Interviewer: The target is large ribosomal subunit protein uL10 from Betaproteobacteria, possibly just one domain of it.

Target sequence: MSLNLDSKKVVVAQVSETISTAQTVVVAEYAGVTVEKMTAIRKEARSKGVYLHVVKNTLARIAVQGTKFAPLADKMIGQLIYSVSDDPVAAAKVISDFAKANDKVKIVAGMYNEQLLDVAGVKQLAAIPSREELLAMVMGVMQQVPASFVRAVAALKDKKENEAA

Starting minibinder sequence: SDEEEREKLAALAAAKAFIKAELDGMFDRVVAEAPGEFRELTERHVEEVRRLADRLLERHYQRLVRNVRREMREERARQ

Predicted complex (target, then binder):
Amino acid sequence: MSLNLDSKKVVVAQVSETISTAQTVVVAEYAGVTVEKMTAIRKEARSKGVYLHVVKNTLARIAVQGTKFAPLADKMIGQLIYSVSDDPVAAAKVISDFAKANDKVKIVAGMYNEQLLDVAGVKQLAAIPSREELLAMVMGVMQQVPASFVRAVAALKDKKENEAA
Amino acid sequence: SDEEEREKLAALAAAKAFIKAELDGMFDRVVAEAPGEFRELTERHVEEVRRLADRLLERHYQRLVRNVRREMREERARQ
Repeated sequence: MSLNLDSKKVVVAQVSETISTAQTVVVAEYAGVTVEKMTAIRKEARSKGVYLHVVKNTLARIAVQGTKFAPLADKMIGQLIYSVSDDPVAAAKVISDFAKANDKVKIVAGMYNEQLLDVAGVKQLAAIPSREELLAMVMGVMQQVPASFVRAVAALKDKKENEAA
Repeated sequence: SDEEEREKLAALAAAKAFIKAELDGMFDRVVAEAPGEFRELTERHVEEVRRLADRLLERHYQRLVRNVRREMREERARQ
């Protein structure tokens, strides 16, 4: 059954509220992606603070009216999924990774800092290390901290135990 | 001995400085490789994480200094 007017108003209000706090919105085609794959990517996205929305284009166009994301309305063609986040990079990265893993997912456009981004721009934004990725890089280096300190102390012990036998 | 303690603490300080240099080099490369349009965004991400990394490294270092000092006190007490 089609949505009634009150349900459509609720959807528009929810999308509009979500994008009002967003830093980045990325749009991709997703036709043919299975429910299983959709469920998996929504779970991964949520863990990174990214919300994936499937919304009819007419409702999405209404929802972006009067917001900084209004330029996206002209890109809302086809069966689209919207990646929304207050993390500037995460929304682009989730969709970019999704597209790499699924040939049916194709990036269409994005918006960041009031700038409309084409596919290349979205991919460039996705390539920036996220705060999570930077933290992972730090933790990789920090795993060496206990070992580096132990080696330094052990080297001093070896030096002091110079051969006397 | 006081000399042994000083050497161990100096080794810890040197190790801390090495790790700090590795972290800063990593951060500098990330900023240097950023597309120009997104460099400011990348710098903000790096700065937030750099502050966290510096606090974590300092905390870990101070814990190890306390451990060395405790071990040296216990060794002296046994002798």

Designer: Every structure and binding outcome here comes from computation, not measurement.

Interviewer: Take the binder's phenylalanine 38 to lysine. The phenylalanine sits in the loop between the two helices, against the target's Tyr112, Leu117, Gln124, Leu125 and Ile128. Does the mutation do anything to predicted binding?

Designer: Yes, it weakens it greatly. The variant can't be placed reliably on the target, so there are no new contacts to describe. That patch is mostly hydrophobic, and trading an aromatic ring for a flexible, charged chain probably removes an anchor. The starting design remains the parent.

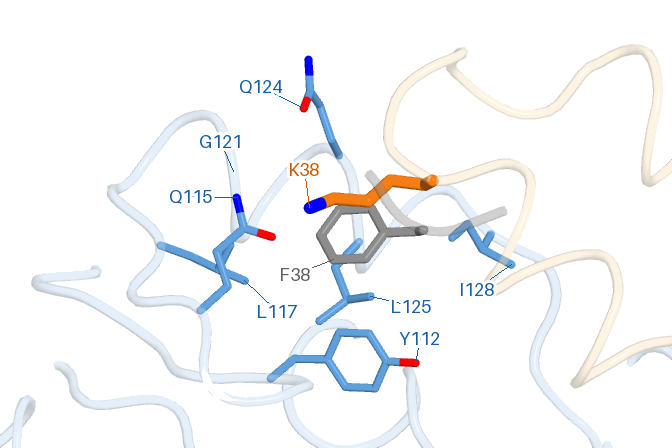
Phenylalanine 38 to lysine beside the target's Tyr112, Leu117, Gln124, Leu125 and Ile128, with the old side chain gray, the new one orange and target residues blue. Dashes in these pictures mark polar contacts in a single prediction; the text follows the consensus of the predictions, so the two can differ.

Interviewer: Serine 1, at the binder's tip, has no stable contact with the target. Which direction does predicted binding move with serine 1 to threonine?

Designer: Nowhere; it stays flat. Threonine finds no lasting partner either, so its extra methyl group likely has nothing to offer. The binder's Ala11 loses contact with the target's Leu156, at no evident cost. The parent stays.

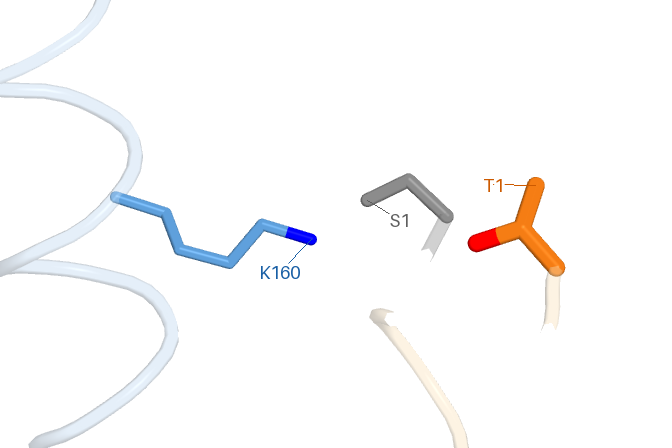
Serine 1 to threonine, shown with the target's Lys160.

Interviewer: Leucine 56, in the binder's second helix, only grazes the target's Met139 and Met142. If the binder carried leucine 56 to histidine, would its modelled binding get stronger?

Designer: No, it would stay about the same. Histidine just brushes Met142, and the binder's Ala11 loses the target's Ala152. Position 56 seems peripheral enough to accept a polar ring. The mutation isn't kept.

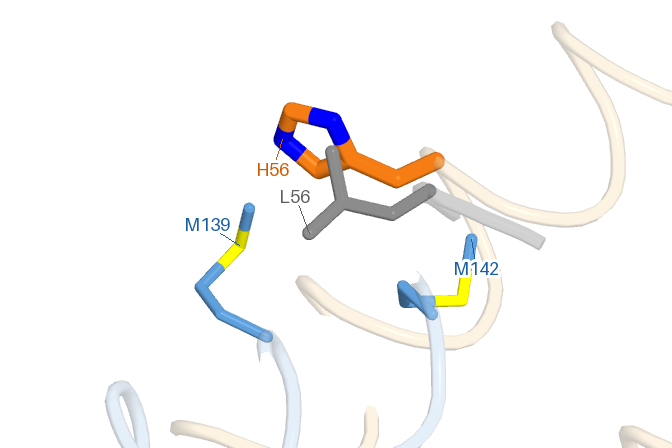
Leucine 56 to histidine, with the target's Met139 and Met142.

Interviewer: At the same position, does leucine 56 to lysine give better predicted affinity than the parent has?

Designer: No, about equal affinity. Lysine rests against the target's Met139, plausibly using the hydrocarbon part of its chain. Elsewhere, the binder's Ala11 reaches the target's Val153, and its Arg44 hydrogen bonds to the target's Tyr112, with no net benefit. Three quite different side chains perform alike here, so little seems to depend on this position. Leucine stays.

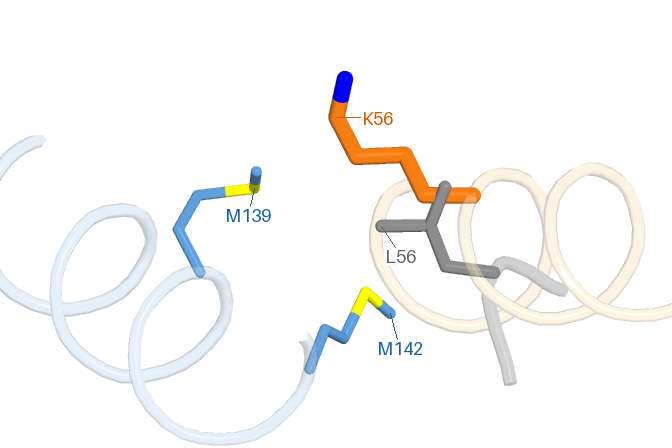
Leucine 56 to lysine, with the target's Met139 and Met142.

Interviewer: Lysine 16, in the binder's first helix, lies against the target's Phe149. Relative to the parent, would lysine 16 to alanine be expected to raise or lower binding?

Designer: Neither; it would likely leave binding unchanged. Alanine makes no lasting target contact, and the binder's Ala11 slips away from the target's Ala152 and Leu156. Several other binder residues, including Leu12 and Leu64, surround Phe149 in the parent, which may make the lysine dispensable. The parent is unchanged.

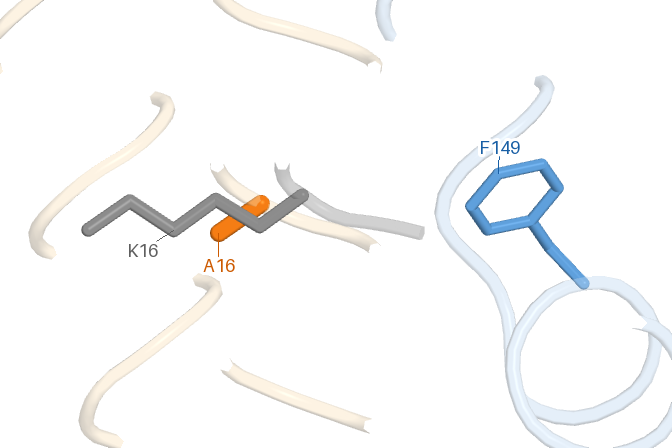
Lysine 16 to alanine, with the target's Phe149.

Interviewer: Further along that helix, methionine 26 contacts the target's Met137 and Val138. In predicted binding, is the methionine 26 to leucine variant an improvement or a regression?

Designer: Neither; it performs on par. Leucine keeps Met137 but gives up Val138, and the binder's Ala11 loses the target's Leu156. Leucine is also hydrophobic and similar in size, which probably preserves enough of the fit. Methionine stays.

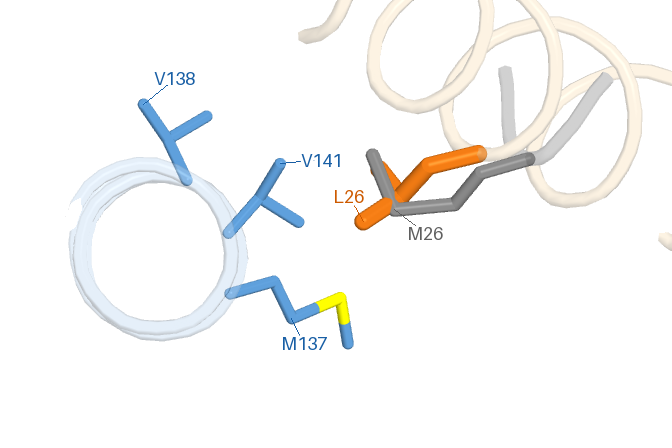
Methionine 26 to leucine, with the target's Met137, Val138 and Val141.

Interviewer: In the binder's loop, glutamate 37 has no consistent target partner. Does glutamate 37 to arginine do anything to computed binding?

Designer: Yes, it strengthens it. Arginine forms a hydrogen bond to the target's Gln124, and the binder's Leu41 gains contact with the target's Val89. Arginine is long and rich in hydrogen bond donors, so it may secure the polar rim of the patch holding the binder's Phe38. This variant becomes the parent.

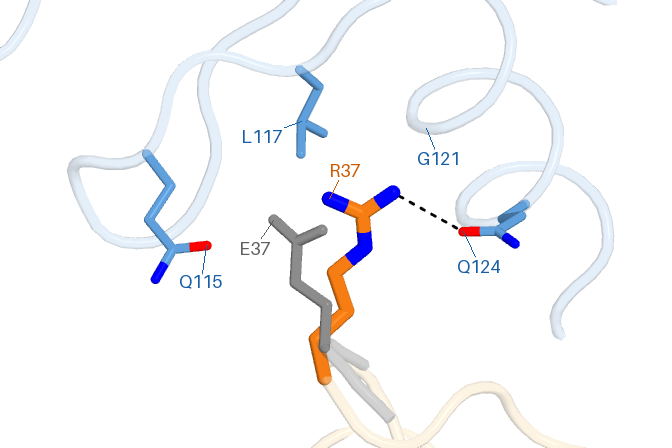
Glutamate 37 to arginine, with the target's Gln115, Leu117, Gly121 and Gln124.

Interviewer: In this parent, lysine 8 in the binder's first helix has no persistent target contact. Which direction does predicted binding move with lysine 8 to leucine?

Designer: It stays level. Leucine settles against the target's Leu156, a sensible hydrophobic pairing, but near the end of the interface it may be too exposed to add much. The mutation isn't carried forward.

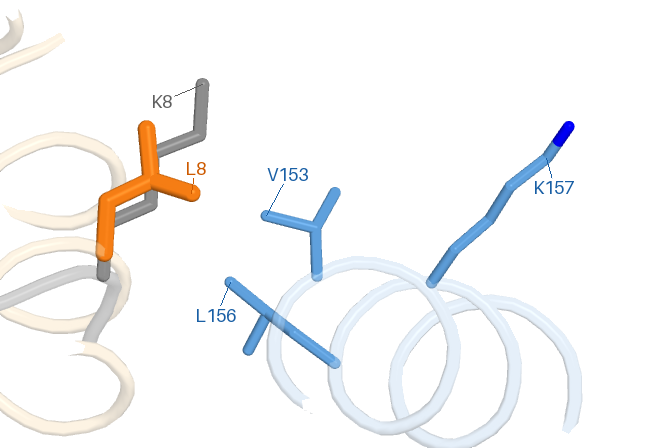
Lysine 8 to leucine, with the target's Val153, Leu156 and Lys157.

Interviewer: Alanine 15, two turns along, touches the target's Phe149. If the binder carried alanine 15 to isoleucine, would its modelled binding get stronger?

Designer: No, it would stay about the same. Isoleucine touches the target's Ser148 as well as Phe149. There appears to be room for a branched side chain, but no clear reward for filling it. Alanine stays.

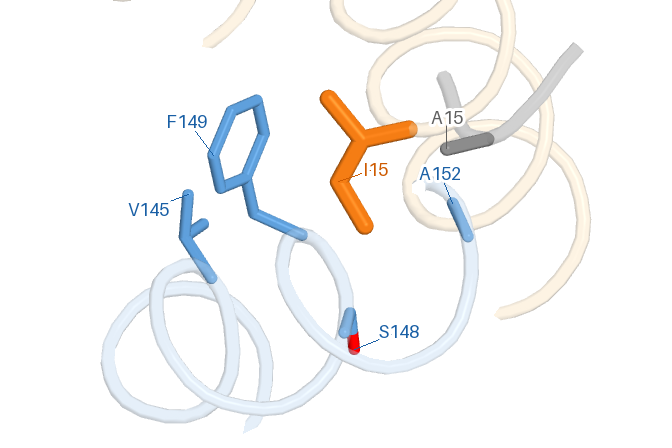
Alanine 15 to isoleucine, with the target's Val145, Ser148, Phe149 and Ala152.

Interviewer: Valine 46, in the binder's second helix, makes only glancing contact with the target's Leu134. Does valine 46 to leucine give better predicted affinity than the parent has?

Designer: No, poorer affinity. Yet leucine sits more firmly against Leu134, and the binder's Lys8, Leu57 and Tyr61 gain contacts with the target's Leu156, Val145 and Phe149, respectively. Those contacts don't explain the decline. The longer side chain might disturb how the helices sit, but that is a guess. The parent keeps valine.

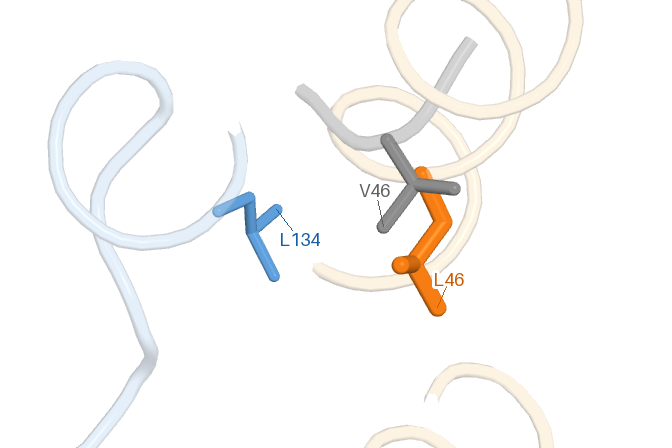
Valine 46 to leucine, with the target's Leu134.

Interviewer: With Arg37 in place, the binder's methionine 26 still contacts the target's Met137 and Val138. Would methionine 26 to leucine be expected to raise or lower binding relative to this parent?

Designer: Neither, most likely. Again leucine retains only Met137, and this time the binder's Val49 loses the target's Leu135. Getting the same outcome in two backgrounds suggests that either hydrophobic side chain serves. The parent stays.

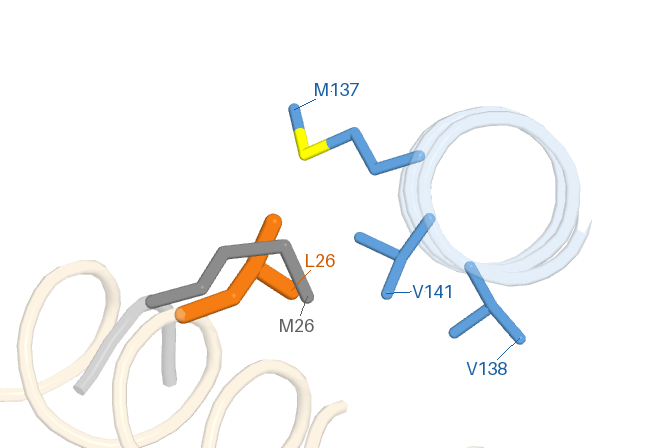
Methionine 26 to leucine in the Arg37 binder, with the target's Met137, Val138 and Val141.

Interviewer: The binder's lysine 16 has no stable target contact in the current parent. In computed binding, is the lysine 16 to arginine variant an improvement or a regression?

Designer: Neither; the two are comparable. Arginine keeps the positive charge and likewise holds on to nothing. Together with the alanine result, that suggests this side chain contributes little. Lysine stays.

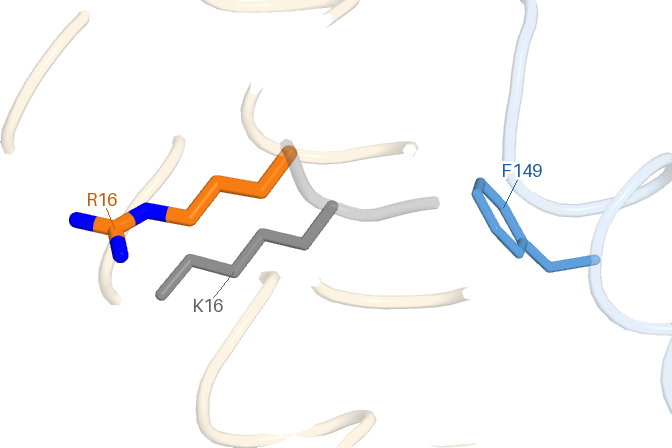
Lysine 16 to arginine, with the target's Phe149.

Interviewer: Histidine 45, in the binder's second helix, touches the target's Val89 and Arg131 and hydrogen bonds to the backbone of its Pro129. Does histidine 45 to leucine do anything to predicted binding?

Designer: Yes, it strengthens it. The hydrogen bond disappears, and leucine only lightly touches the target's Val89, Ile128, Pro129 and Leu134. The binder's Val46 now sits firmly against Leu134, while its Leu41 loses Val89. The contacts alone don't account for the gain. Those four target residues are nonpolar, though, so leucine may suit the site better than a polar ring that must shed water to enter. This variant is the new parent.

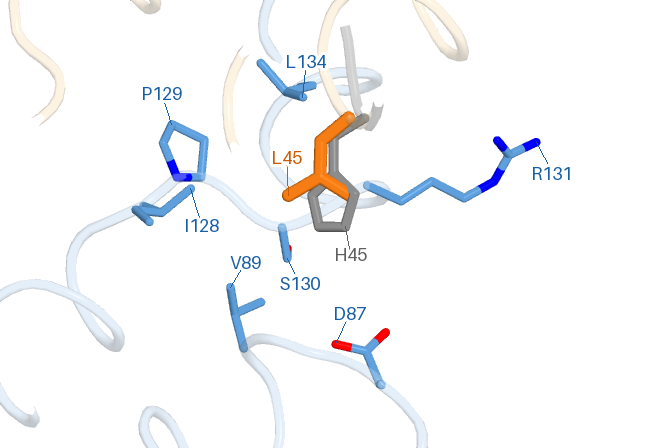
Histidine 45 to leucine, with the target's Val89, Ile128, Pro129, Arg131 and Leu134.

Interviewer: Leucine 12, in the binder's first helix, leans on the target's Phe149. Which direction does modelled binding move with leucine 12 to phenylalanine?

Designer: Nowhere, really. The ring keeps Phe149 and also reaches the target's Val153. Leucine probably covers this hydrophobic spot well enough already, so the parent keeps it.

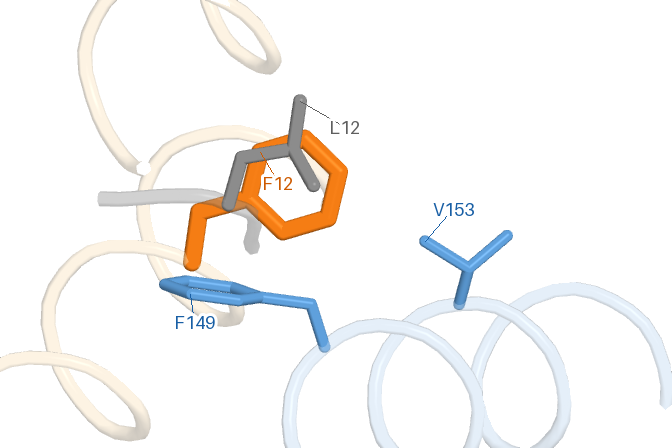
Leucine 12 to phenylalanine, with the target's Phe149 and Val153.

Interviewer: Alanine 17, in the same helix, has no regular contact with the target. If the binder carried alanine 17 to arginine, would its predicted binding get stronger?

Designer: No, it would be much the same. Arginine finds no partner either, presumably because this position faces away from the target. The mutation isn't kept.

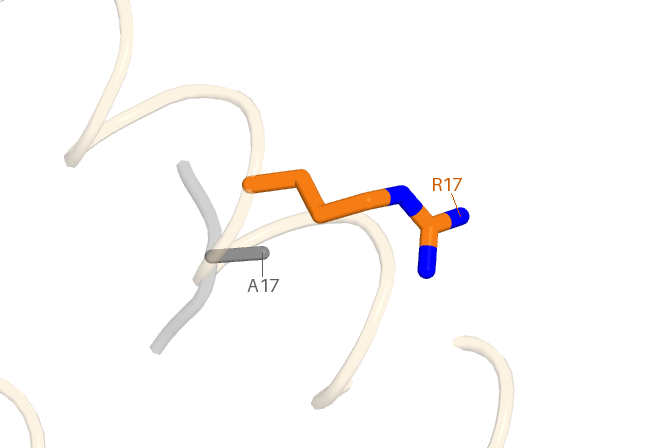
Alanine 17 to arginine, with no target residue near enough to draw.

Interviewer: Which design comes out best overall?

Designer: The one carrying glutamate 37 to arginine and histidine 45 to leucine. Its interface is modelled with confidence, and it is predicted to bind far better than the starting design.

Final sequence: SDEEEREKLAALAAAKAFIKAELDGMFDRVVAEAPGRFRELTERLVEEVRRLADRLLERHYQRLVRNVRREMREERARQ

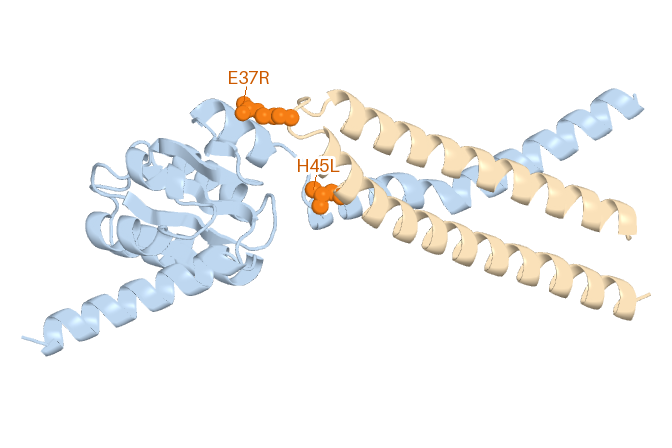
The whole final complex, with the target pale blue, the binder pale orange and the side chains that differ from the start as orange spheres.

Interviewer: What does this target want from a binder?

Designer: The predictions favor a largely hydrophobic face with polar partners at its edges. In the binder's loop, they favor Phe38 against the target's Tyr112, Leu117, Leu125 and Ile128, with Arg37 beside it hydrogen bonding to the target's Gln124. Early in the second helix, they prefer leucine to histidine at 45, and valine to leucine at 46.

The binder's Ile19, Leu23, Phe27, Val30, Val49, Ala53 and Leu57 line the target's nonpolar surface from Leu134 to Val145, while its Leu41 meets the target's Pro88 and Tyr112. Salt bridges join the binder's Glu48 to the target's Arg131, and its Glu7 to the target's Lys160. None of those binder positions is varied, so their importance is inferred from the structure. Binder positions 12, 15 and 26 accept either of the hydrophobic side chains tried, and the mutations at 1, 8, 16, 17 and 56 make little difference.

The predictions argue against lysine at 38, and against adding bulk merely to gain contacts. Here, extra contacts often bring no predicted benefit, while giving up a hydrogen bond can be worthwhile when the replacement appears to suit its surroundings.